Engineer: The surface this minibinder covers is a set of helices and neighbouring loops on DNA-directed RNA polymerase III subunit RPC9, from Mesangiospermae.

The target sequence is: MKIKNANDGAMTNFEVLSFLQSRGASKEVAATVAPSEYKVFQYLVDTAANKQTKESVSDLLGKVKKYDLAKAEVLNIINLSPTLPVGIYTIVEKCDARLGEDGAQELADIVAEVSPPPEQPRSEEGLPQANDV

The starting binder, 92 residues long, is: DLLETFERYERLGRPFQLIAFKLKSGNILVELNPTEINEDGNPVTYEPVAALAIPPENPAPTNVDEARREVEASRRELFAGVSTYRREPPRR

Backbone model:
């Protein structure tokens, strides 16, 4: 018998960042991890993961359970922490049909309630992109 | 190699996400998955094109190909109910 939870194999960006920090990675110190590991750290430290706690992630997980989201959709909500409906639309497949007209706003409000004040999301930040030229 | 692929995607402005899994060995597998938004406005995730295994403090030997096979069930479970997961790489 298998009991599923949010940690059934997949990890949040918060968990990966926490692990790399526990190995000594920081903005000032790269030598404690391999170069490819440090690249992952540099990517993650500028995301919502750096502002999360075990408690805030757990709180968010609890509050989104009622929306019957796929695990990948939950993972992306945590990792991207969108605070505007446009961010939710780019994460949740067929959002209006599945969650109704108000569901995206409700999810965005939950994320905003749980998180410290985030950097304002932009439409192009709904997906991870290397959009600087 | 993850580092080379990561830097290439950043340089070319190609969208991607990192997805991580905890292995039975205690290692962390980080995969780079190309992404896009399709014409319907829905997110699409492709199978990973690169991966990195991050060893624990006292690592067992790690073969990345074995690690990628180990997480297949977890990846399938992660994307269960998602119709826009693609096993083929994105068109170039």
């Amino acid at each position: 018998m298998k009991i599923k939870n949010a940690n059934d194999g997949a990890m949040t960006n918060f968990e990966v960042l926490s692990f790399l920090q526990s190995r000594g990675a920081s903005k000032e110190v790269a030598a404690t991890v391999a170069p490819s590991e440090y690249k992952v750290f540099q990517y993650l430290v500028d995301t919502a993961a750096n502002k999360q706690t075990k408690e805030s992630v757990s709180d968010l997980l609890g509050k989104v359970k009622k929306y019957d989201l796929a695990k990948a959709e939950v993972l992306n909500i945590i990792n991207l922490s969108p605070t505007l409906p446009v961010g939710i639309y780019t994460i949740v497949e067929k959002c209006d049909a599945r969650l109704g007209e108000d569901g995206a706003q409700e999810l965005a409000d939950i994320v905003a309630e749980v998180s410290p004040p985030p950097e304002q999301p932009r439409s192009e930040e709904g997906l991870p992109q290397a959009n600087d030229v | 190699d993850l580092l080379e692929t990561f830097e290439r995607y950043e340089r070319l402005g190609r969208p991607f996400q990192l997805i991580a899994f905890k292995l039975k060995s205690g290692n962390i597998l980080v995969e780079l998955n190309p992404t896009e938004i399709n014409e319907d406005g829905n997110p699409v995730t492709y199978e990973p094109v690169a991966a990195l295994a991050i060893p624990p403090e006292n690592p067992a030997p790690t073969n990345v190909d074995e690690a990628r096979r180990e997480v297949e069930a977890s990846r399938r479970e992660l994307f269960a109910g998602v119709s826009t997961y693609r096993r083929e790489p994105p068109r170039r």

Analyst: All the structures and outcomes here are computed, with each interface judged from a prediction rather than measured.

Engineer: Each mutant is compared with the best binder so far, the reference. How should p.Lys22Arg with p.Pro55Ser rank against the start?

Analyst: Above it in the predictions, so this becomes the reference. Binder residue 22, in the first strand, keeps its backbone hydrogen bond to target Gly9 and still lies against target Met11. Binder loop residue 55 keeps its backbone bond to target Arg23. These unchanged contacts don't explain the gain.

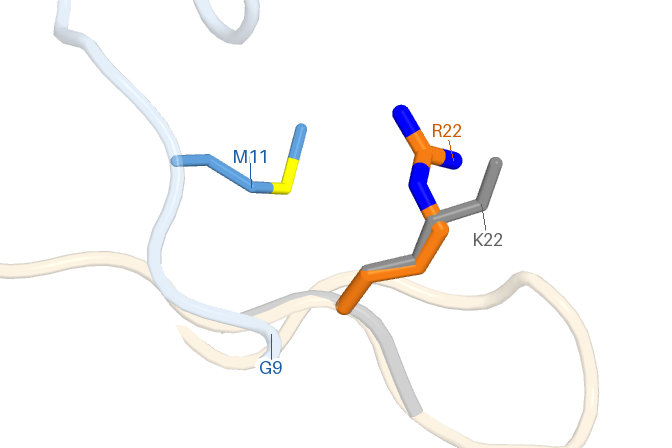
Binder p.Lys22Arg beside target Gly9 and Met11, with the old side chain gray, the new one orange and target residues blue. These views use one predicted model apiece and draw its polar contacts as dashes; the text goes by what most predictions agree on, which may be fewer bonds.

Engineer: Does p.Thr84Tyr enhance affinity?

Analyst: No, predicted affinity is comparable, and the reference stays. The binder's loop threonine only grazes target Glu93, whereas tyrosine rests on target Ala72 and Glu93 and hydrogen-bonds to Asn76. Contacts lost with target Thr90, Ile91 and Lys94 may offset that.

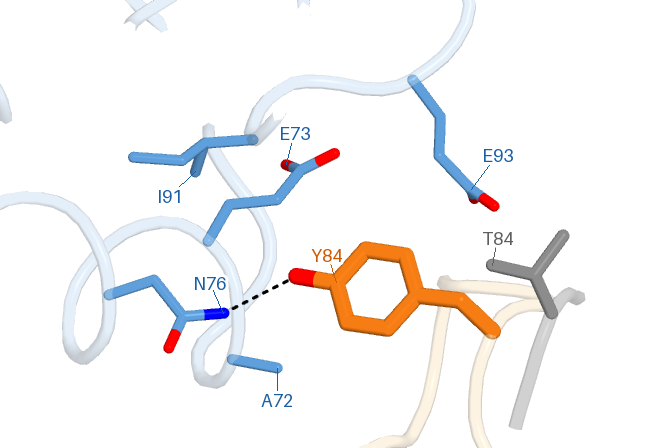
Binder p.Thr84Tyr with target Ala72, Asn76 and Glu93.

Engineer: Is the mutant with p.Arg22Asn and p.Leu52Asn a poorer binder?

Analyst: Yes, it is predicted to be far poorer. It cannot be placed reliably on the target, so its contacts are unknown. In the reference, binder Arg22 covers target Met11, and binder Leu52 covers target Ser36 and Glu37. Short, polar asparagines may pack less well, but neither can be singled out.

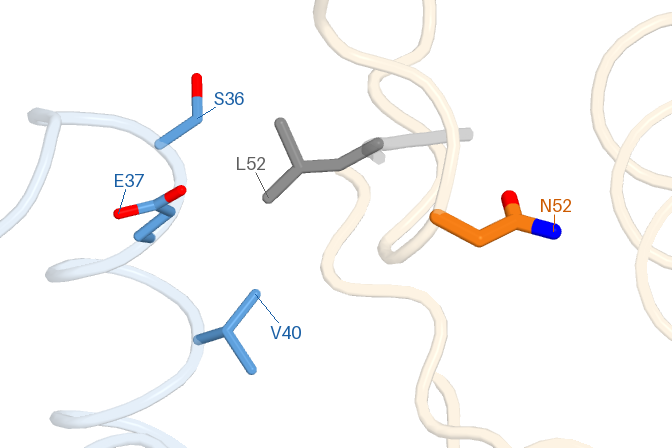
Binder p.Leu52Asn laid onto the reference pose, near target Ser36, Glu37 and Val40.

Engineer: Would p.Glu77Pro be expected to raise or lower binding?

Analyst: Lower it, most likely. Glu77, in the binder's second helix, forms a salt bridge with target Lys71, which proline hardly reaches. Losing the charge pair probably matters, and proline may also strain the helix.

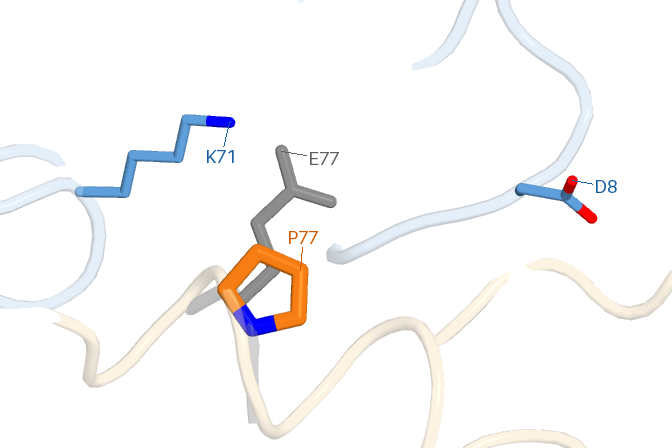
Binder p.Glu77Pro with target Asp8 and Lys71.

Engineer: Is p.Phe6Glu with p.Leu78Glu an upgrade?

Analyst: No, a predicted downgrade. Phe6, in the binder's first helix, lies against target Lys39, Val40 and Tyr43, while glutamate there finds no lasting contact. Binder residue 78 keeps its backbone bond to target Ala72 but loses target Leu75. Both replacements put charge where nonpolar side chains sat, and either could be responsible.

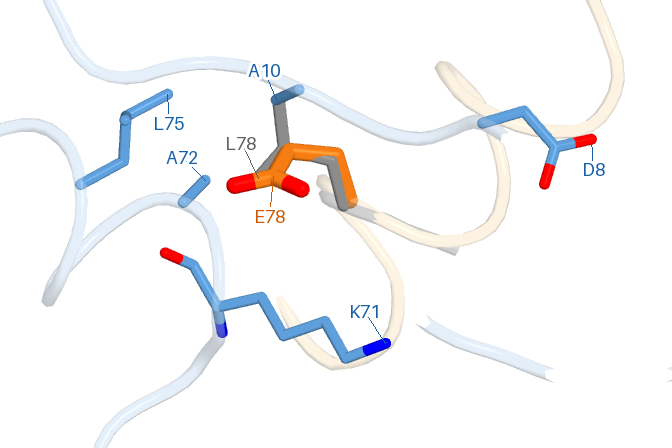
Binder p.Leu78Glu with target Ala10, Lys71, Ala72 and Leu75.

Engineer: Where does p.Ile28Val rank?

Analyst: Above the reference in predicted binding, and it is carried forward. This position in the binder's second strand still touches target Met11 and Phe19. Among other shifts, binder Ala20 now meets target Met11, and binder Leu18 meets target Val40. The smaller side chain may let the sheet settle closer.

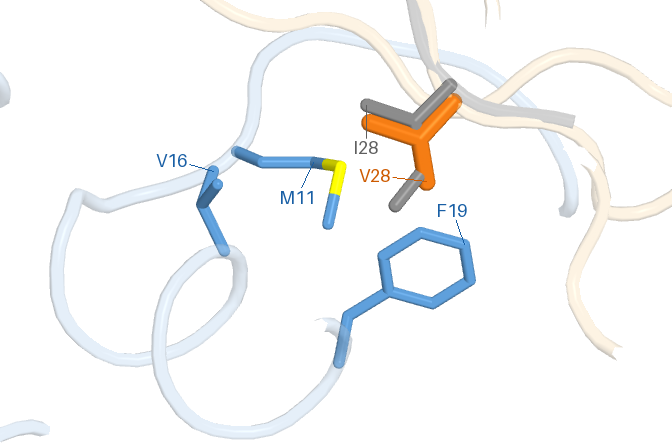
Binder p.Ile28Val with target Met11, Val16 and Phe19.

Engineer: Does p.Ala20Trp show enhanced affinity?

Analyst: No, modelled affinity is diminished. This first-strand position keeps its backbone bond to target Met11, and tryptophan reaches target Val16, Val40 and Leu44 and bonds to Asn13. However, binder Phe6 and Leu18 lose target Val40, suggesting that the large ring displaces useful packing.

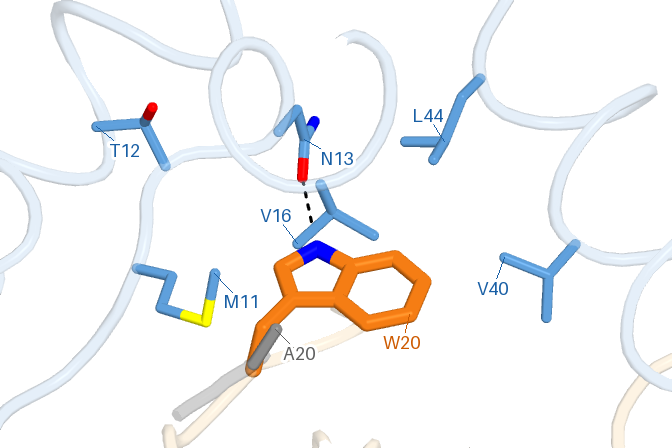
Binder p.Ala20Trp with target Met11, Asn13, Val16, Val40 and Leu44.

Engineer: Do p.Leu2Phe and p.Arg22Lys together make a poorer binder?

Analyst: No, an equivalent one by prediction, and neither is kept. Phenylalanine in the binder's first helix settles on target Val40, which leucine only brushed, while lysine preserves arginine's contacts with target Gly9 and Met11. Binder Leu18 and Ala20 lose some packing, perhaps cancelling any gain.

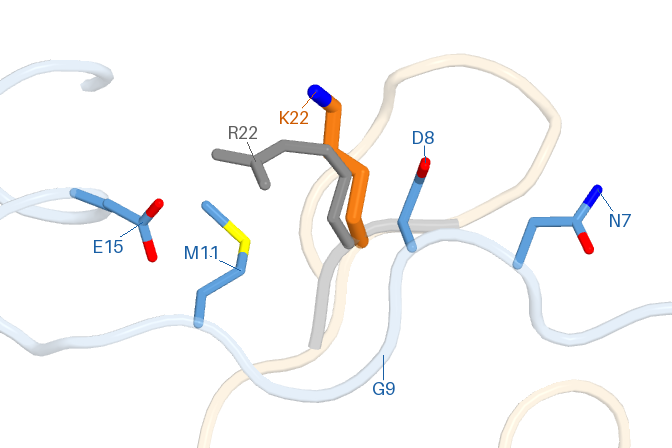
Binder p.Arg22Lys with target Asn7, Gly9 and Met11.

Engineer: Should p.Ser55Pro raise or lower binding?

Analyst: It is expected to lower it. The backbone bond to target Arg23 survives, but neighbouring binder Pro56 loses target Phe19, and more distant contacts with target Asp8 and Thr90 disappear. A shift in the loop is possible, though the cause is unclear.

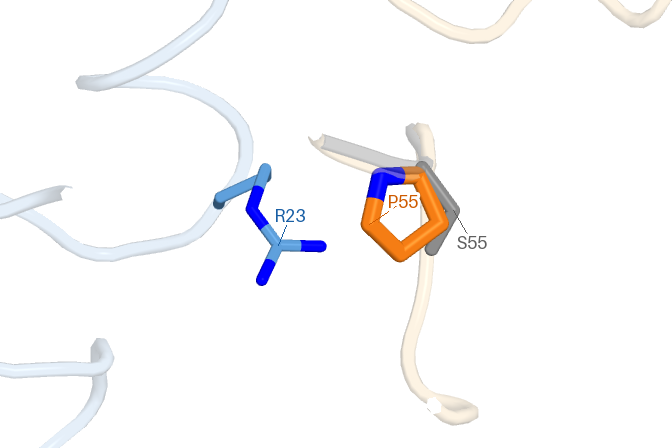
Binder p.Ser55Pro with target Arg23.

Engineer: Is p.Ala20Trp with p.Leu78Val an upgrade?

Analyst: No, a large computed downgrade. Tryptophan again takes over target Val40 from binder Phe6 and Leu18. Valine holds on to target Ala72 but gives up leucine's contacts with target Ala10, Lys71 and Leu75. Since tryptophan alone costs less, the shorter side chain at binder position 78 probably adds to the damage.

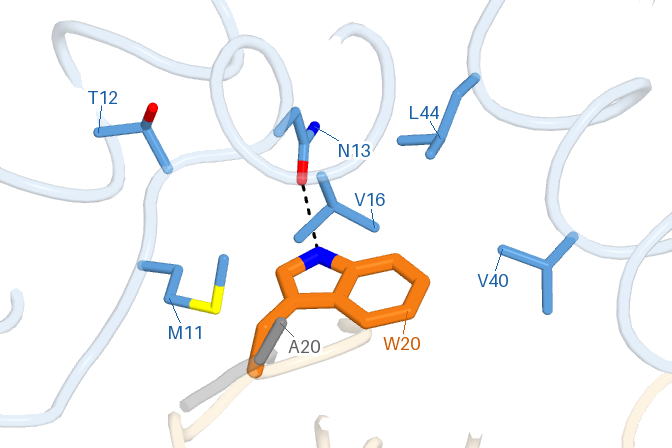
Binder p.Ala20Trp with target Met11, Val16, Val40 and Leu44.

Engineer: How should p.Val28Met be ranked?

Analyst: Below the reference, as modelled. Methionine touches target Met11 and Phe19 just as valine does, but the losses elsewhere include binder Ala20's packing against target Met11. A longer side chain may prop the sheet away.

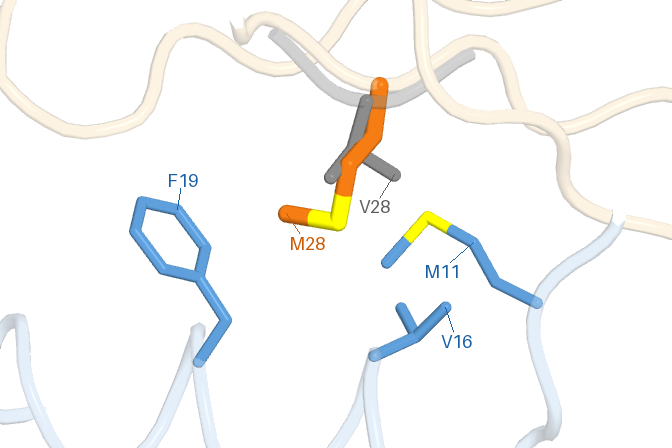
Binder p.Val28Met with target Met11, Val16 and Phe19.

Engineer: Does p.Thr84Lys enhance affinity?

Analyst: No, predicted affinity falls. In the current reference, binder Thr84 lies against target Glu93 and hydrogen-bonds to it. Lysine scarcely meets that residue, so its opposite charge apparently cannot make up for the lost bonds.

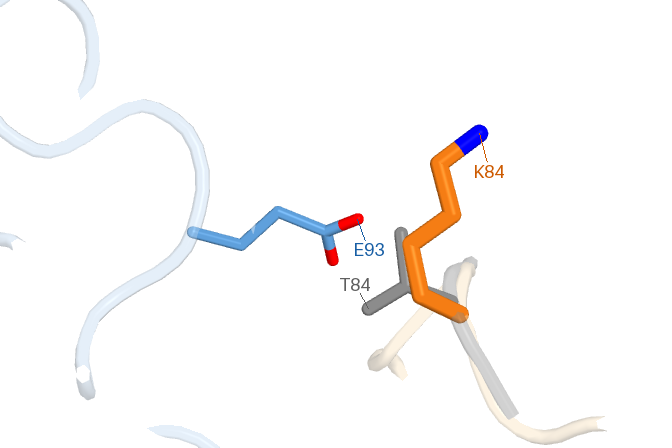
Binder p.Thr84Lys with target Glu93.

Engineer: Is the p.Asn42Leu mutant a poorer binder?

Analyst: No, it is modelled as equivalent, so asparagine stays. This third-strand position trades a hydrogen bond to the backbone of target Lys94 for packing against target Glu93, seemingly an even exchange.

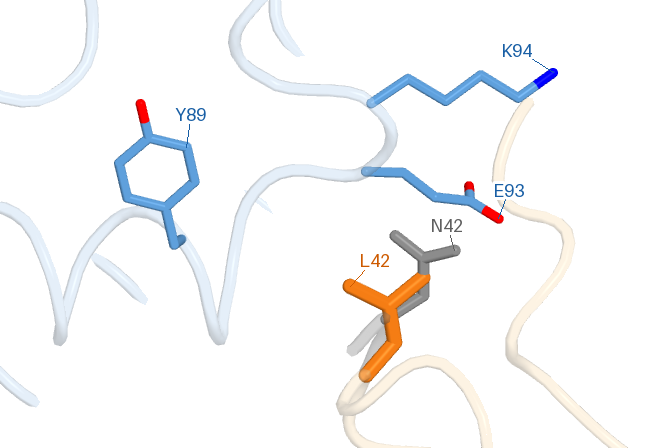
Binder p.Asn42Leu with target Tyr89, Glu93 and Lys94.

Engineer: Would p.Phe6Leu with p.Arg22Glu raise or lower binding?

Analyst: Neither; binding is expected to be unchanged, and the reference stands. Leucine retains target Lys39 but loses Val40 and Tyr43. Glutamate keeps the contacts with target Gly9 and Met11 despite reversing the charge, which suggests that backbone pairing matters more than charge at binder position 22.

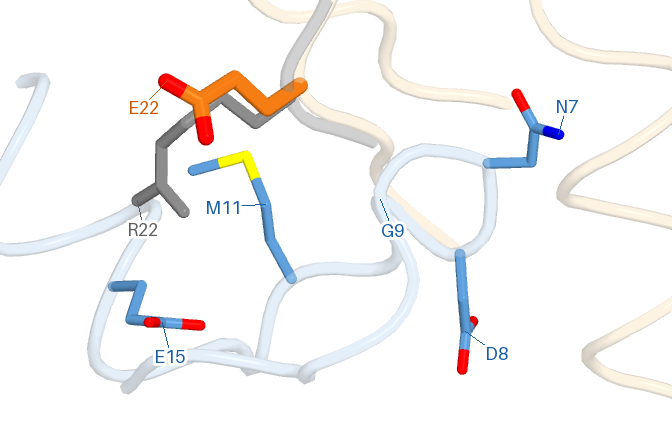
Binder p.Arg22Glu with target Asn7, Gly9 and Met11.

Engineer: Is p.Glu7Gln an upgrade?

Analyst: More of a sidegrade in the predictions, and it isn't kept. Either side chain on the binder's first helix only skims target Lys39, so removing the charge probably changes little.

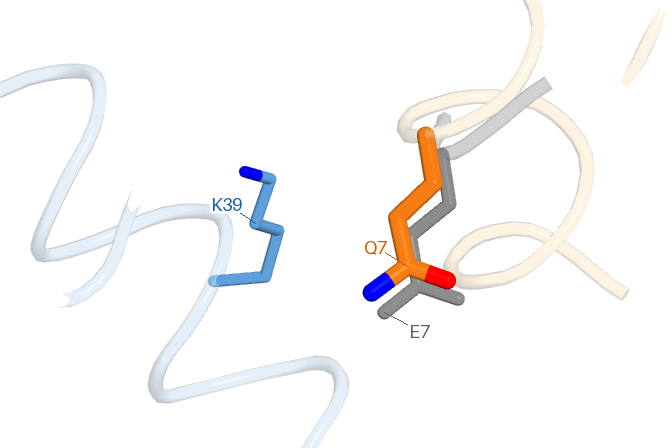
Binder p.Glu7Gln with target Lys39.

Engineer: Where does p.Gln17Ser rank?

Analyst: Level with the reference by prediction, so glutamine remains. The binder's first strand loses a hydrogen bond to target Asn76. That bond may be dispensable, or balanced by new contacts with target Tyr89 and Glu73 elsewhere.

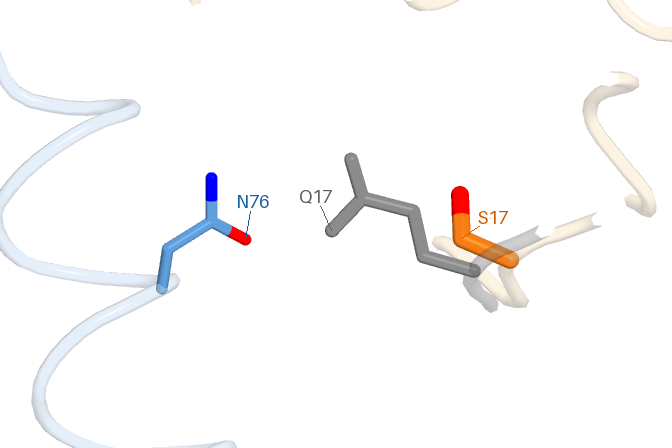
Binder p.Gln17Ser with target Asn76.

Engineer: Does p.Val28Leu show enhanced affinity?

Analyst: No, computed affinity is diminished. Leucine reaches target Val16 as well as Met11 and Phe19, yet binder Ala20 again loses its packing on target Met11. Isoleucine, methionine and leucine all trail valine here, which points to limited room.

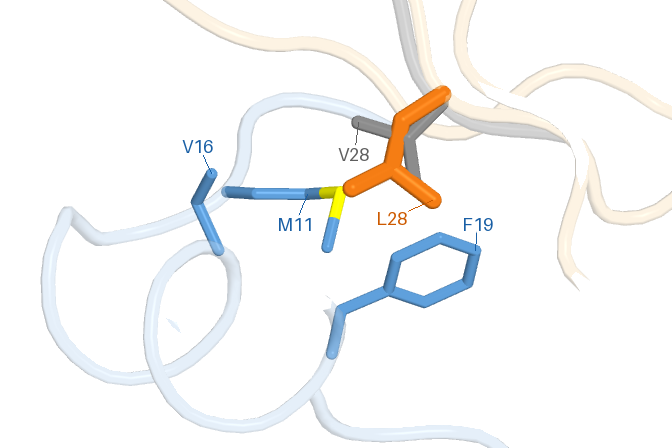
Binder p.Val28Leu with target Met11, Val16 and Phe19.

Engineer: Is the p.Pro43Leu mutant a poorer binder?

Analyst: No, it is predicted to bind better and becomes the reference. Proline in the binder's third strand rests against target Thr90, Ile91 and Glu93, whereas leucine forms a backbone-to-backbone hydrogen bond with target Thr90. Proline has no amide hydrogen to donate, so supplying one plausibly explains the gain. Binder Asn42 also switches its hydrogen bond from target Lys94 to Tyr89.

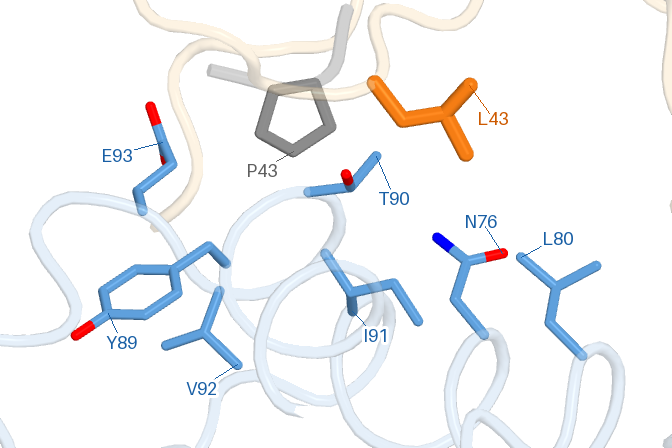
Binder p.Pro43Leu with target Tyr89, Thr90, Ile91 and Glu93.

Engineer: Against this reference, would p.Ser55Pro raise or lower binding?

Analyst: Neither; predicted binding is about the same, and serine stays. Binder residue 55 keeps its backbone bond to target Arg23, though binder Pro56 loses its own. The earlier penalty doesn't recur, so serine's advantage seems to depend on context.

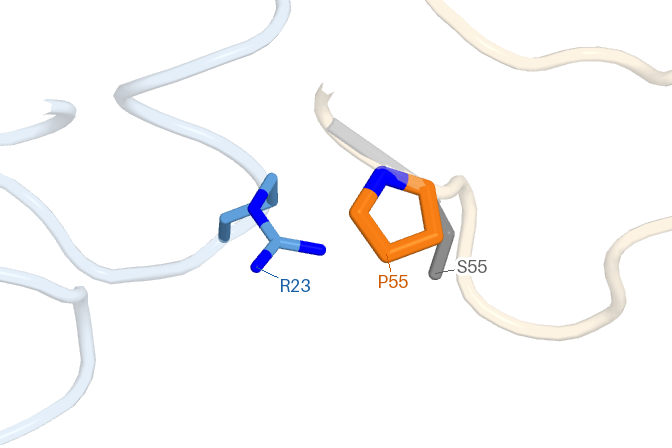
Binder p.Ser55Pro beside target Arg23.

Engineer: Which design is best overall?

Analyst: The one carrying p.Lys22Arg, p.Ile28Val, p.Pro43Leu and p.Pro55Ser. It ranks far above the start in predicted binding, and its interface is modelled with confidence.

Its sequence is: DLLETFERYERLGRPFQLIAFRLKSGNVLVELNPTEINEDGNLVTYEPVAALAISPENPAPTNVDEARREVEASRRELFAGVSTYRREPPRR

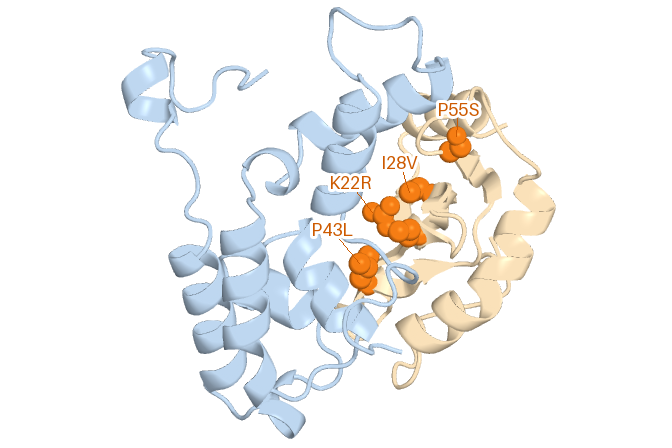
The whole final complex, with the target pale blue, the binder pale orange and side chains that differ from the start as orange spheres.

Engineer: What does this target want from a binder?

Analyst: The predictions favor backbone pairing, with binder positions 20, 22, 43 and 78 bonded to target Met11, Gly9, Thr90 and Ala72 respectively. Position 43 appears to need a free backbone amide, while position 22 seems to accept long side chains of either charge.

Around those bonds, they favor nonpolar side chains of fitting size: small binder Ala20 and Val28 against target Met11, and binder Leu78 reaching target Leu75. Binder Phe6, Leu18, Leu52 and Ile54 cover the target's helices, and binder Glu77 supplies an acidic partner for target Lys71.

They disfavor extra bulk at binder positions 20 and 28, proline at 77 and lysine in place of Thr84. Polar replacements at binder positions 6, 52 and 78 also look risky, though that evidence comes only from paired replacements.